Designing a minibinder against a Stenotrophomonas phosphotriesterase

An arginine on a helix of the target stands out at this site, offering a positive charge beside a stretch of mostly hydrophobic loops. The target is a phosphotriesterase from the Stenotrophomonas maltophilia group, possibly just one domain of it, and the binder has 66 residues. All structures and binding outcomes here are predictions, with no measured affinities behind them.

Target sequence: MLRFIRAGDVFCFTRNDRKFYFGQIISKALIGHCVQIFDLCKYAPEISKNELLHVKVTIPPIILDSYAIFDRKVDVHGDWRVIGQSDIGDTSRFESYFFCYGIESNWKKISAMGSDEQVISDEEAMTLQPLLALTNFRFWRSFDAFQASVDGSWSHQF

Starting binder: MPKNLKDFIEYLKKEHGISKVNVKFQYEQSGLSDETFMEILKEALSLTDDPDGFLDALMDKINKMK

Predicted structure:
């Protein structure tokens, strides 16, 4: 079994083997991989090139604990699978999106592309998402909360 | 009970499904000794063994040590 995870990899995911969602690996992060999650739900684990060209993305950049999530020893049912590869296109929204890490009085931020690391103030750190690699369980909890959001605000909740 | 940090992190993943990469990252950012960090891990585990609850408890305890 080959578990290479590379930028451009397109994957599907499910928890009921009926509704399938899709996403794409964007970059290697300090921990895990940054991904985008497509605004697409299908009843089959397949996505066409035409669908990929027209799919939209509302969820902000997130980091997955990707080596655990795509590991068959952890995901025995294969609920998360790489199914193809596609060009990422414009990466500007990942270059301008930041995660923070550190402790009080020693905060840093890094872009969703895994670049542009900067020292920041405590005040700025409170405005950014923490650098946290989401597990399968934590991802689904956040995904469910996002879908239930009335305002569509997810500034620091994902 | 594991005697060193590396084996304890493996134990946490194996027995409780706790993310190793997140725990290792918090250790690296904390600047704490292995012994101190292991005590914090034990304290967080005494509060919850739920994978997400554990990570939240761990981060809270590290921040409160300042």
């Amino acid at each position: 079994m080959l578990r290479f995870i590379r930028a451009g990899d397109v994957f599907c995911f499910t928890r009921n083997d009926r509704k399938f969602y899709f996403g794409q690996i964007i970059s290697k992060a300090l921990i895990g991989h940054c991904v985008q999650i497509f605004d697409l739900c299908k009843y089959a684990p397949e996505i066409s090139k035409n669908e990929l060209l027209h799919v939209k993305v509302t969820i902000p950049p997130i980091i997955l604990d990707s080596y655990a999530i795509f590991d068959r020893k952890v995901d025995v049912h294969g609920d998360w699978r790489v199914i193809g590869q596609s060009d990422i296109g414009d990466t500007s929204r990942f270059e301008s999106y930041f995660f923070c890490y550190g402790i009080e009085s020693n905060w840093k931020k890094i872009s969703a592309m895994g670049s542009d690391e900067q020292v920041i103030s405590d005040e700025e750190a409170m405005t950014l998402q923490p650098l946290l690699a989401l597990t399968n369980f934590r991802f689904w909890r956040s995904f469910d909360a996002f879908q239930a959001s009335v305002d569509g605000s997810w500034s620091h909740q994902f | 009970m594991p005697k060193n940090l590396k084996d304890f992190i493996e134990y946490l993943k194996k027995e409780h499904g706790i993310s190793k990469v997140n725990v290792k990252f918090q250790y690296e950012q904390s600047g704490l000794s292995d012994e101190t960090f292991m005590e914090i891990l034990k304290e967080a585990l005494s509060l919850t063994d739920d994978p997400d609850g554990f990570l939240d408890a761990l981060m809270d305890k590290i921040n409160k040590m300042k």

That arginine is the target's Arg138, which starts out paired with Asp52 and Asp56 on the binder's fourth helix. The binder's second helix lays Val21, Asn22, Phe25 and Gln29 against the target's loops and its strand residue Tyr101. Each step makes a substitution in the binder and compares the result with the reference, meaning the best design so far.

Step 1 is N63R, on the fourth helix, where the asparagine only grazes the target's Ile103. The substitution is computed to be favorable and enters the reference. Arg63 lies against the target's Trp107 and Met126 and hydrogen-bonds to the backbone of Leu128, so its length and polar tip probably both help. Elsewhere, binder residues Gln26, Leu32 and Asp50 engage the target's Leu131, Ile103 and Arg141, respectively, while Ser19 lets go of the target's Asp65 and Lys66 of its Ile103.

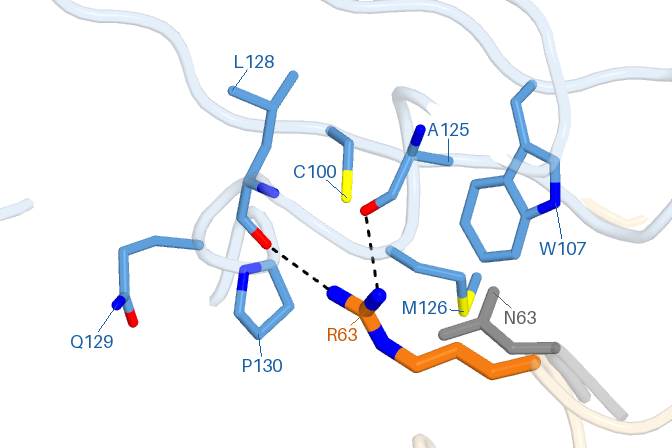
N63R near the target's Trp107, Met126 and Leu128, with the old binder laid onto the new pose, the old side chain gray, the new one orange and target residues blue. Throughout, dashed lines are the polar contacts of just the one model drawn; the discussion ignores those that don't recur across predictions.

Step 2 tries N22D on the second helix. The asparagine rests on the target's Leu132 and Ala133 and hydrogen-bonds to the Ala133 backbone. The change is computed to be about neutral, so the reference stays. Asp22 keeps the hydrogen bond and adds a salt bridge to the target's Arg138, but no longer packs against Ala133. The gain and loss may cancel.

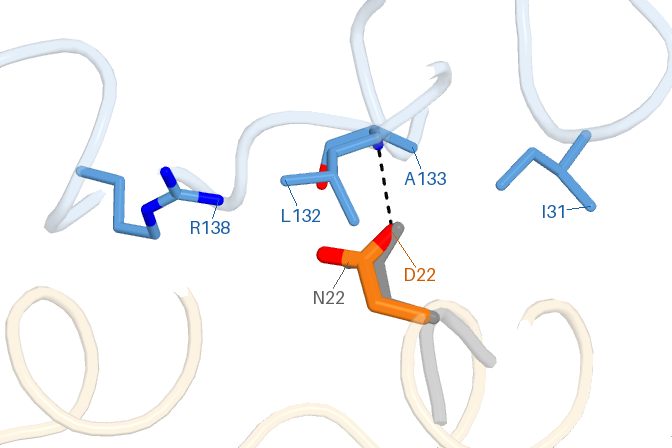
N22D with the target's Leu132, Ala133 and Arg138.

In step 3, S30D replaces a second-helix serine that touches the target's Ile103. This is computed to be strongly unfavorable and is dropped. The variant has no reliable placement on the target, possibly because a carboxylate would have to shed water against a hydrocarbon side chain.

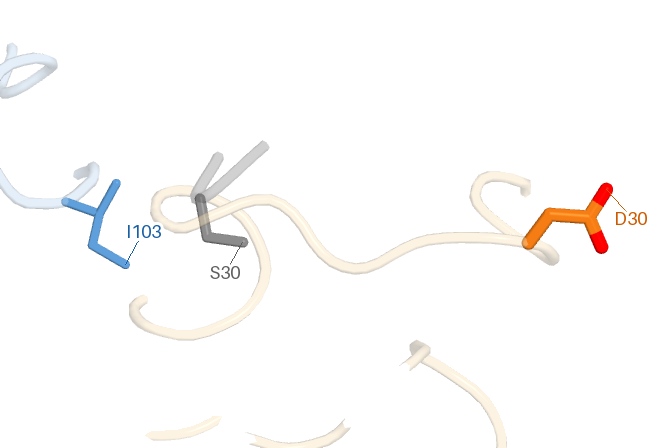
S30D beside the target's Ile103, with the variant laid onto the earlier pose.

Step 4, F25L, alters the second-helix ring that nestles among the target's Leu30, Ile31, Tyr101 and Leu131. Leucine is computed to be very unfavorable, and Phe25 stays. The modelled complex becomes uncertain. Although still hydrophobic, leucine probably lacks the breadth to cover this patch.

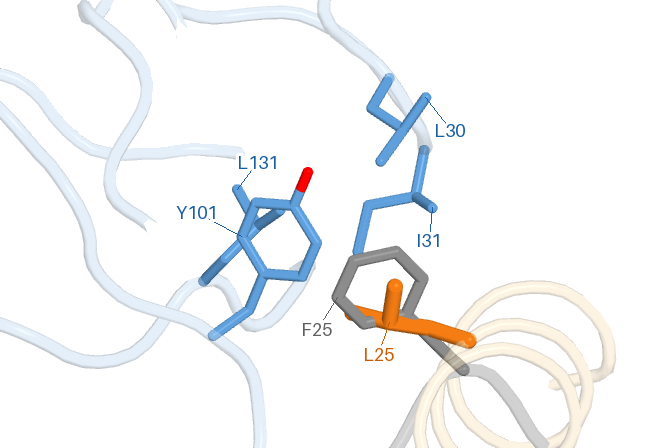
F25L among the target's Leu30, Ile31, Tyr101 and Leu131.

Step 5 is R63D, reversing the charge of the arginine that contacts the target's Trp107, Met126 and Leu128 backbone. The reversal is computed to be unfavorable and is discarded. No dependable pose emerges. Aspartate is likely too short to span the gap, and it cannot donate a hydrogen bond to a backbone carbonyl.

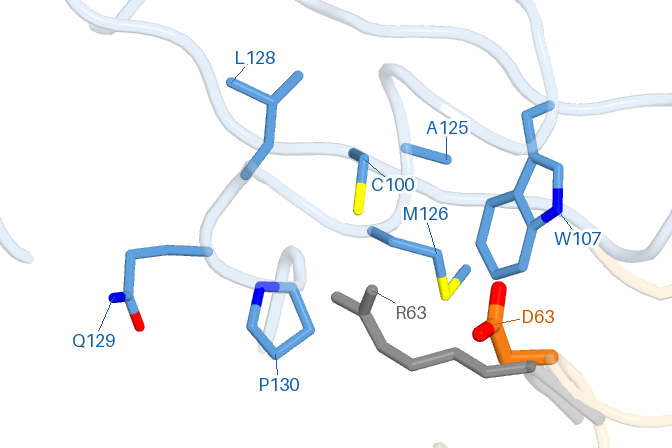
R63D near the target's Trp107, Met126 and Leu128, with the variant overlaid on the earlier pose.

For step 6, I62W changes the neighboring isoleucine, which sits against the target's Ile103 and Trp107. Tryptophan is computed to be unfavorable, leaving the reference as it was. Its contacts cannot be read with confidence, but the fused rings may be too bulky for this space.

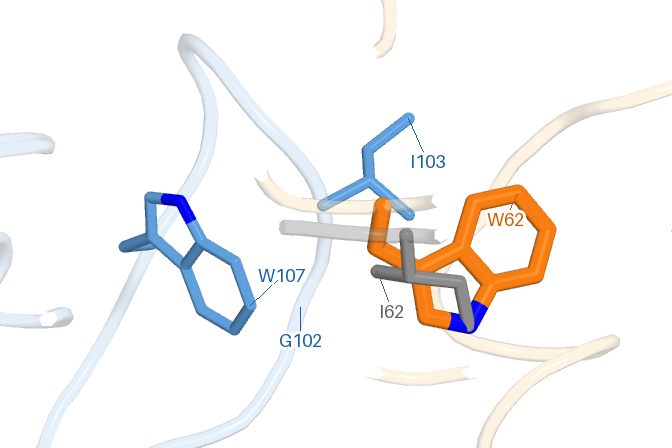
I62W with the target's Gly102, Ile103 and Trp107.

Step 7 makes R63Y, again replacing the arginine that stretches past the target's Trp107 and Met126 to the Leu128 backbone. This substitution is computed to be unfavorable, so Arg63 remains. The binder's position is left in doubt. A rigid ring presumably cannot follow the flexible arginine's path to the backbone.

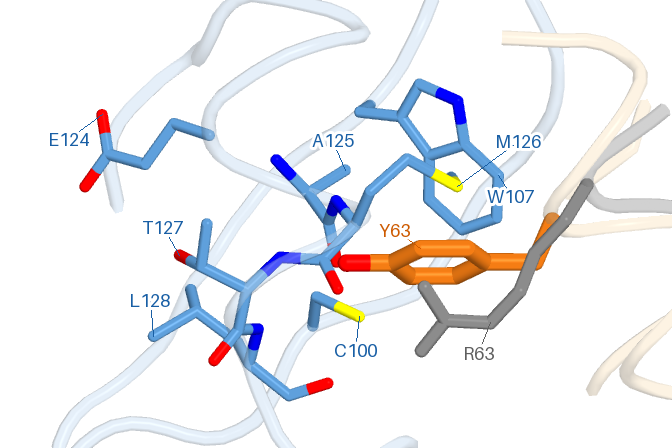
R63Y near the target's Trp107, Met126 and Leu128, with the variant placed on the earlier pose.

Step 8 is V21D, at a second-helix valine touching the target's Ile31. Aspartate is computed to be unfavorable here and is not kept. There is no trustworthy pose to inspect, but the substitution would remove a hydrophobic contact and put a negative charge near the target's Asp65.

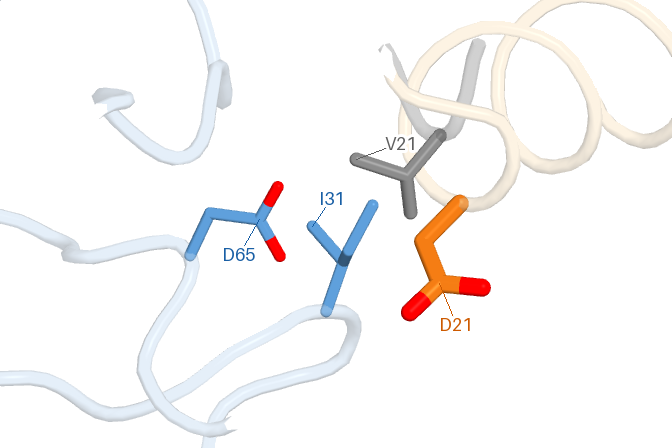
V21D beside the target's Ile31 and Asp65.

In step 9, D52M replaces a fourth-helix aspartate that packs against the target's Phe137 and Arg138, forms salt bridges with Arg138 and Arg141, and makes a backbone hydrogen bond to Arg138. The result is computed to be highly unfavorable, and Asp52 stays. The variant finds no convincing fit, probably because a neutral side chain cannot replace the charge pairing.

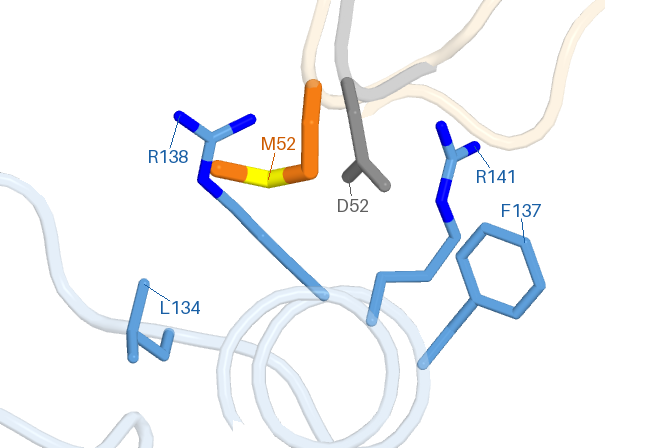
D52M near the target's Phe137, Arg138 and Arg141, with the variant laid onto the earlier pose.

Step 10, K66S, shortens the binder's C-terminal residue, which leans on the target's Glu104 and makes a backbone hydrogen bond with it. Serine is computed to be unfavorable and is set aside. The docking becomes unreliable. Serine could still supply the backbone bond, so the loss more likely reflects lysine's length or its positive charge near the glutamate.

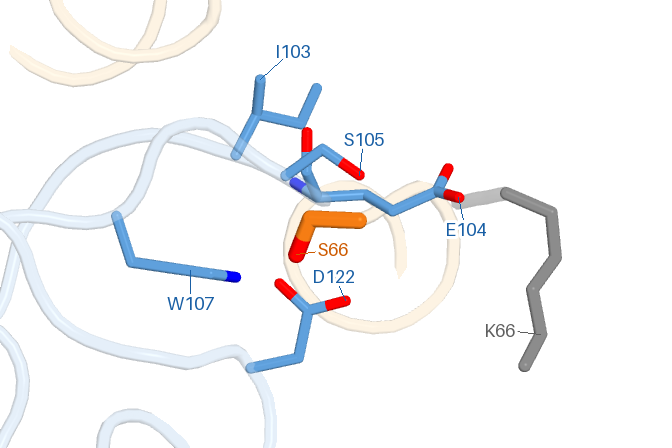
K66S near the target's Ile103 and Glu104, with the variant overlaid on the earlier pose.

Step 11 tries Q29E, where the second-helix glutamine lies against the target's Tyr101. Despite the similar shape, glutamate is computed to be strongly unfavorable, and the reference is unchanged. No clear binding arrangement results. Partly burying a negative charge against the aromatic ring may be the cost.

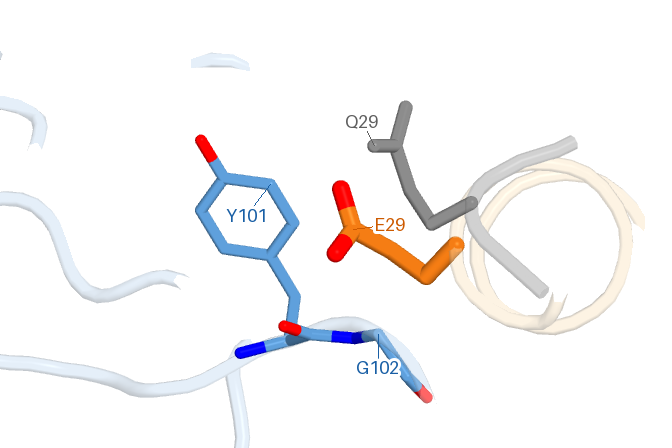
Q29E beside the target's Tyr101 and Gly102, with the variant placed on the earlier pose.

Step 12 is I62F, returning to the isoleucine between the target's Ile103 and Trp107. Phenylalanine is computed to be favorable, so the reference now carries N63R and I62F. Phe62 rests on Ile103, and its backbone hydrogen-bonds to that of the target's Glu104, while the binder's Met59 picks up Trp107. Meanwhile, the binder's Asp52 loses its Phe137 contact and Arg138 salt bridge, and Lys66 stops packing against Glu104. A single ring may fill space that isoleucine leaves open without the crowding suspected for tryptophan.

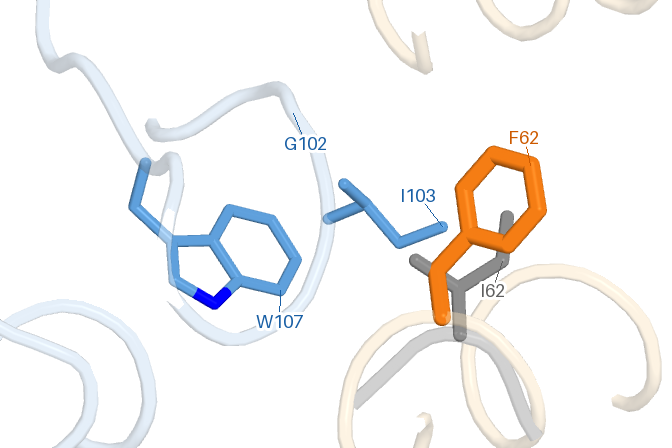
I62F with the target's Gly102, Ile103 and Trp107.

Step 13, L55I, concerns a fourth-helix leucine with no consistent target contact. The swap is computed to be unfavorable and is dropped. Ile55 actually gains a contact with the target's Leu132, so the contacts do not explain the result. Isoleucine's branching close to the backbone may suit the helix less well.

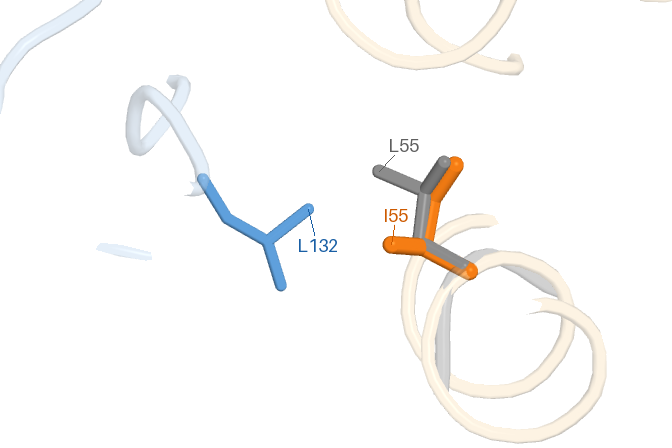
L55I beside the target's Leu132.

Step 14 repeats N22D on the updated reference, where the asparagine still touches the target's Leu132 and Ala133 and bonds to the Ala133 backbone. This time it is computed to be unfavorable, and Asn22 stays. Asp22 preserves those contacts but forms no salt bridge. The binder's Ser19 and Leu55 gain contacts with the target's Asp65 and Arg138, respectively, while Val21 stops packing against Ile31 and Asp52 against Arg138. The charge may carry a cost that the salt bridge offset in step 2.

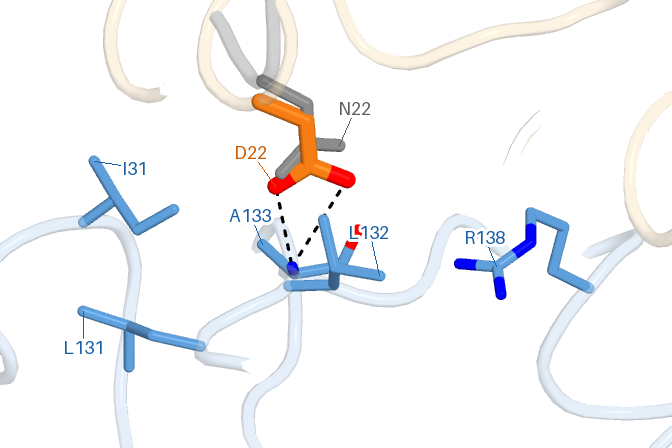
N22D with the target's Ile31, Leu132, Ala133 and Arg138.

Step 15 revisits F25L, with the ring still surrounded by the target's Leu30, Ile31, Tyr101 and Leu131. Once more leucine is computed to be very unfavorable and is discarded. The pose is again uncertain, and the same result in both backgrounds suggests that this patch needs the broad aromatic side chain.

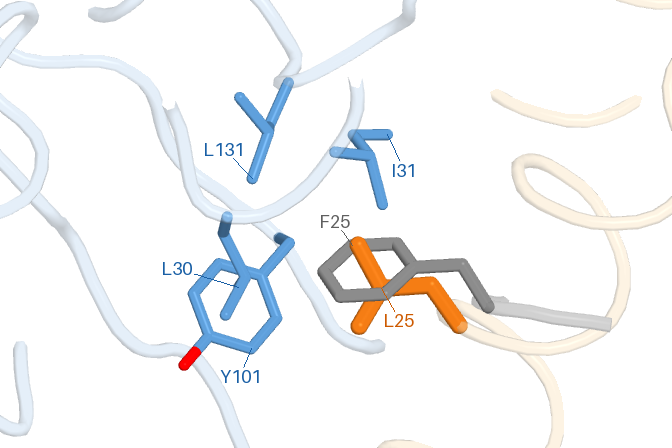
F25L against the target's Leu30, Ile31, Tyr101 and Leu131.

Step 16 is R63M. The arginine lies along the target's Trp107 and Met126 and now hydrogen-bonds to the backbones of both Ala125 and Leu128. Methionine is computed to be strongly unfavorable, so Arg63 is retained. Met63 keeps the packing but loses the hydrogen bonds, and a backbone bond from the binder's Lys66 to the target's Glu104 does not compensate. Taken with the asparagine, aspartate and tyrosine results, this suggests the position needs both reach and arginine's hydrogen-bonding tip.

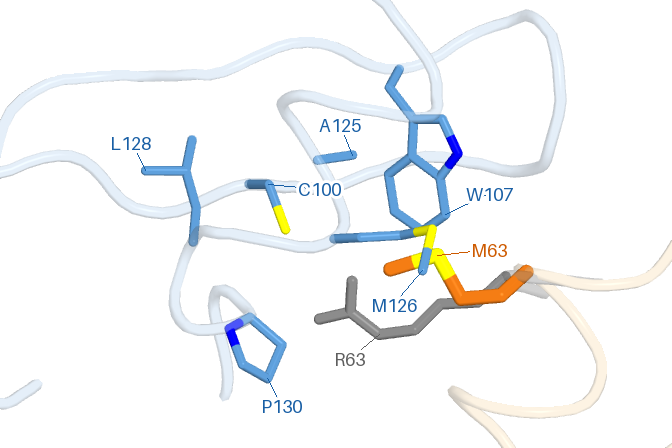
R63M with the target's Trp107, Ala125, Met126 and Leu128.

In step 17, L32M changes a binder loop residue that touches the target's Ile103. This is computed to be highly unfavorable and is not carried forward. Met32 holds no stable contact with the target, although the binder's Lys66 again gains its backbone bond to Glu104. Branched leucine probably sits against Ile103 more firmly than flexible methionine can.

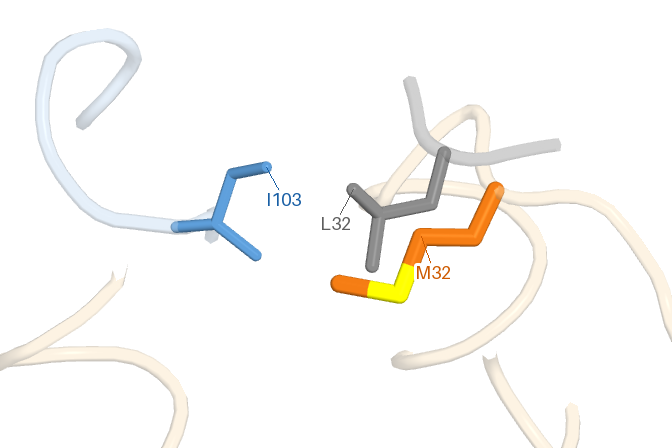
L32M beside the target's Ile103.

Step 18 makes V21L, lengthening the valine that rests on the target's Ile31. Leucine is computed to be strongly favorable and joins the reference. Leu21 keeps the Ile31 contact and also reaches the target's Asp65, while the binder's Asp52 loses its backbone hydrogen bond to Arg138. Fuller packing without added charge is a plausible reason, and leucine also tends to suit helices better than valine does.

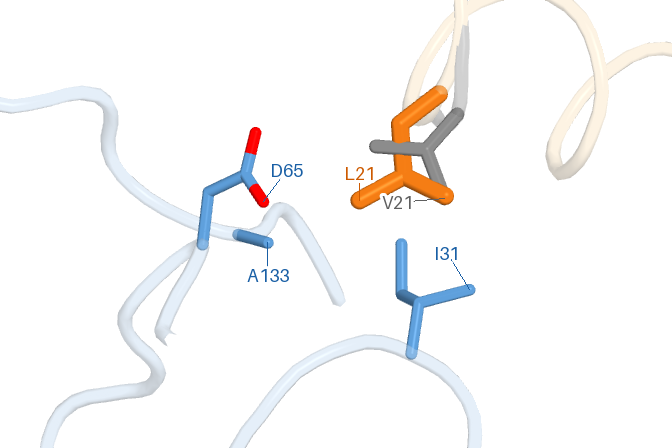
V21L with the target's Ile31, Asp65 and Ala133.

The best design overall combines N63R, I62F and V21L. It is computed to be far more favorable than the starting binder, and its interface is predicted with confidence.

Final binder: MPKNLKDFIEYLKKEHGISKLNVKFQYEQSGLSDETFMEILKEALSLTDDPDGFLDALMDKFRKMK

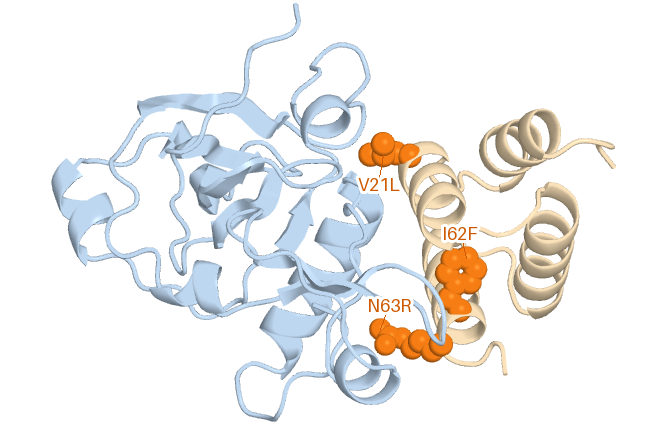
The whole final complex, with the target pale blue, the binder pale orange and the side chains that differ from the start shown as orange spheres.

On the binder's second helix, the predictions favor Phe25 in the patch formed by the target's Leu30, Ile31, Tyr101 and Leu131, with Leu21 covering Ile31 and reaching Asp65. The neighboring polar positions do best uncharged. Asn22 and Gln26 bond to the target's backbone at Ala133 and Leu131, and Gln29 lies against Tyr101.

Around the target's Ile103 and Trp107, they favor hydrophobic side chains of the right shape, namely Leu32 and Phe62, with the binder's Met59 adding contact in the final model. Arg63 supplies both packing and hydrogen bonds to the target's Ala125 and Leu128 backbone, and Lys66 is preferred to serine beside the target's Glu104. Negative charge belongs opposite the target's Arg138 and Arg141, where Asp52 pairs with both in the final model, supported by Asp50 and Asp56.

The predictions argue against acids at binder positions 21, 29, 30 and 63, and show no benefit from one at 22. They also disfavor neutralizing Asp52 with methionine, shrinking Phe25, enlarging position 62 to tryptophan, and assuming that similar hydrophobic residues are interchangeable at 32 or 55.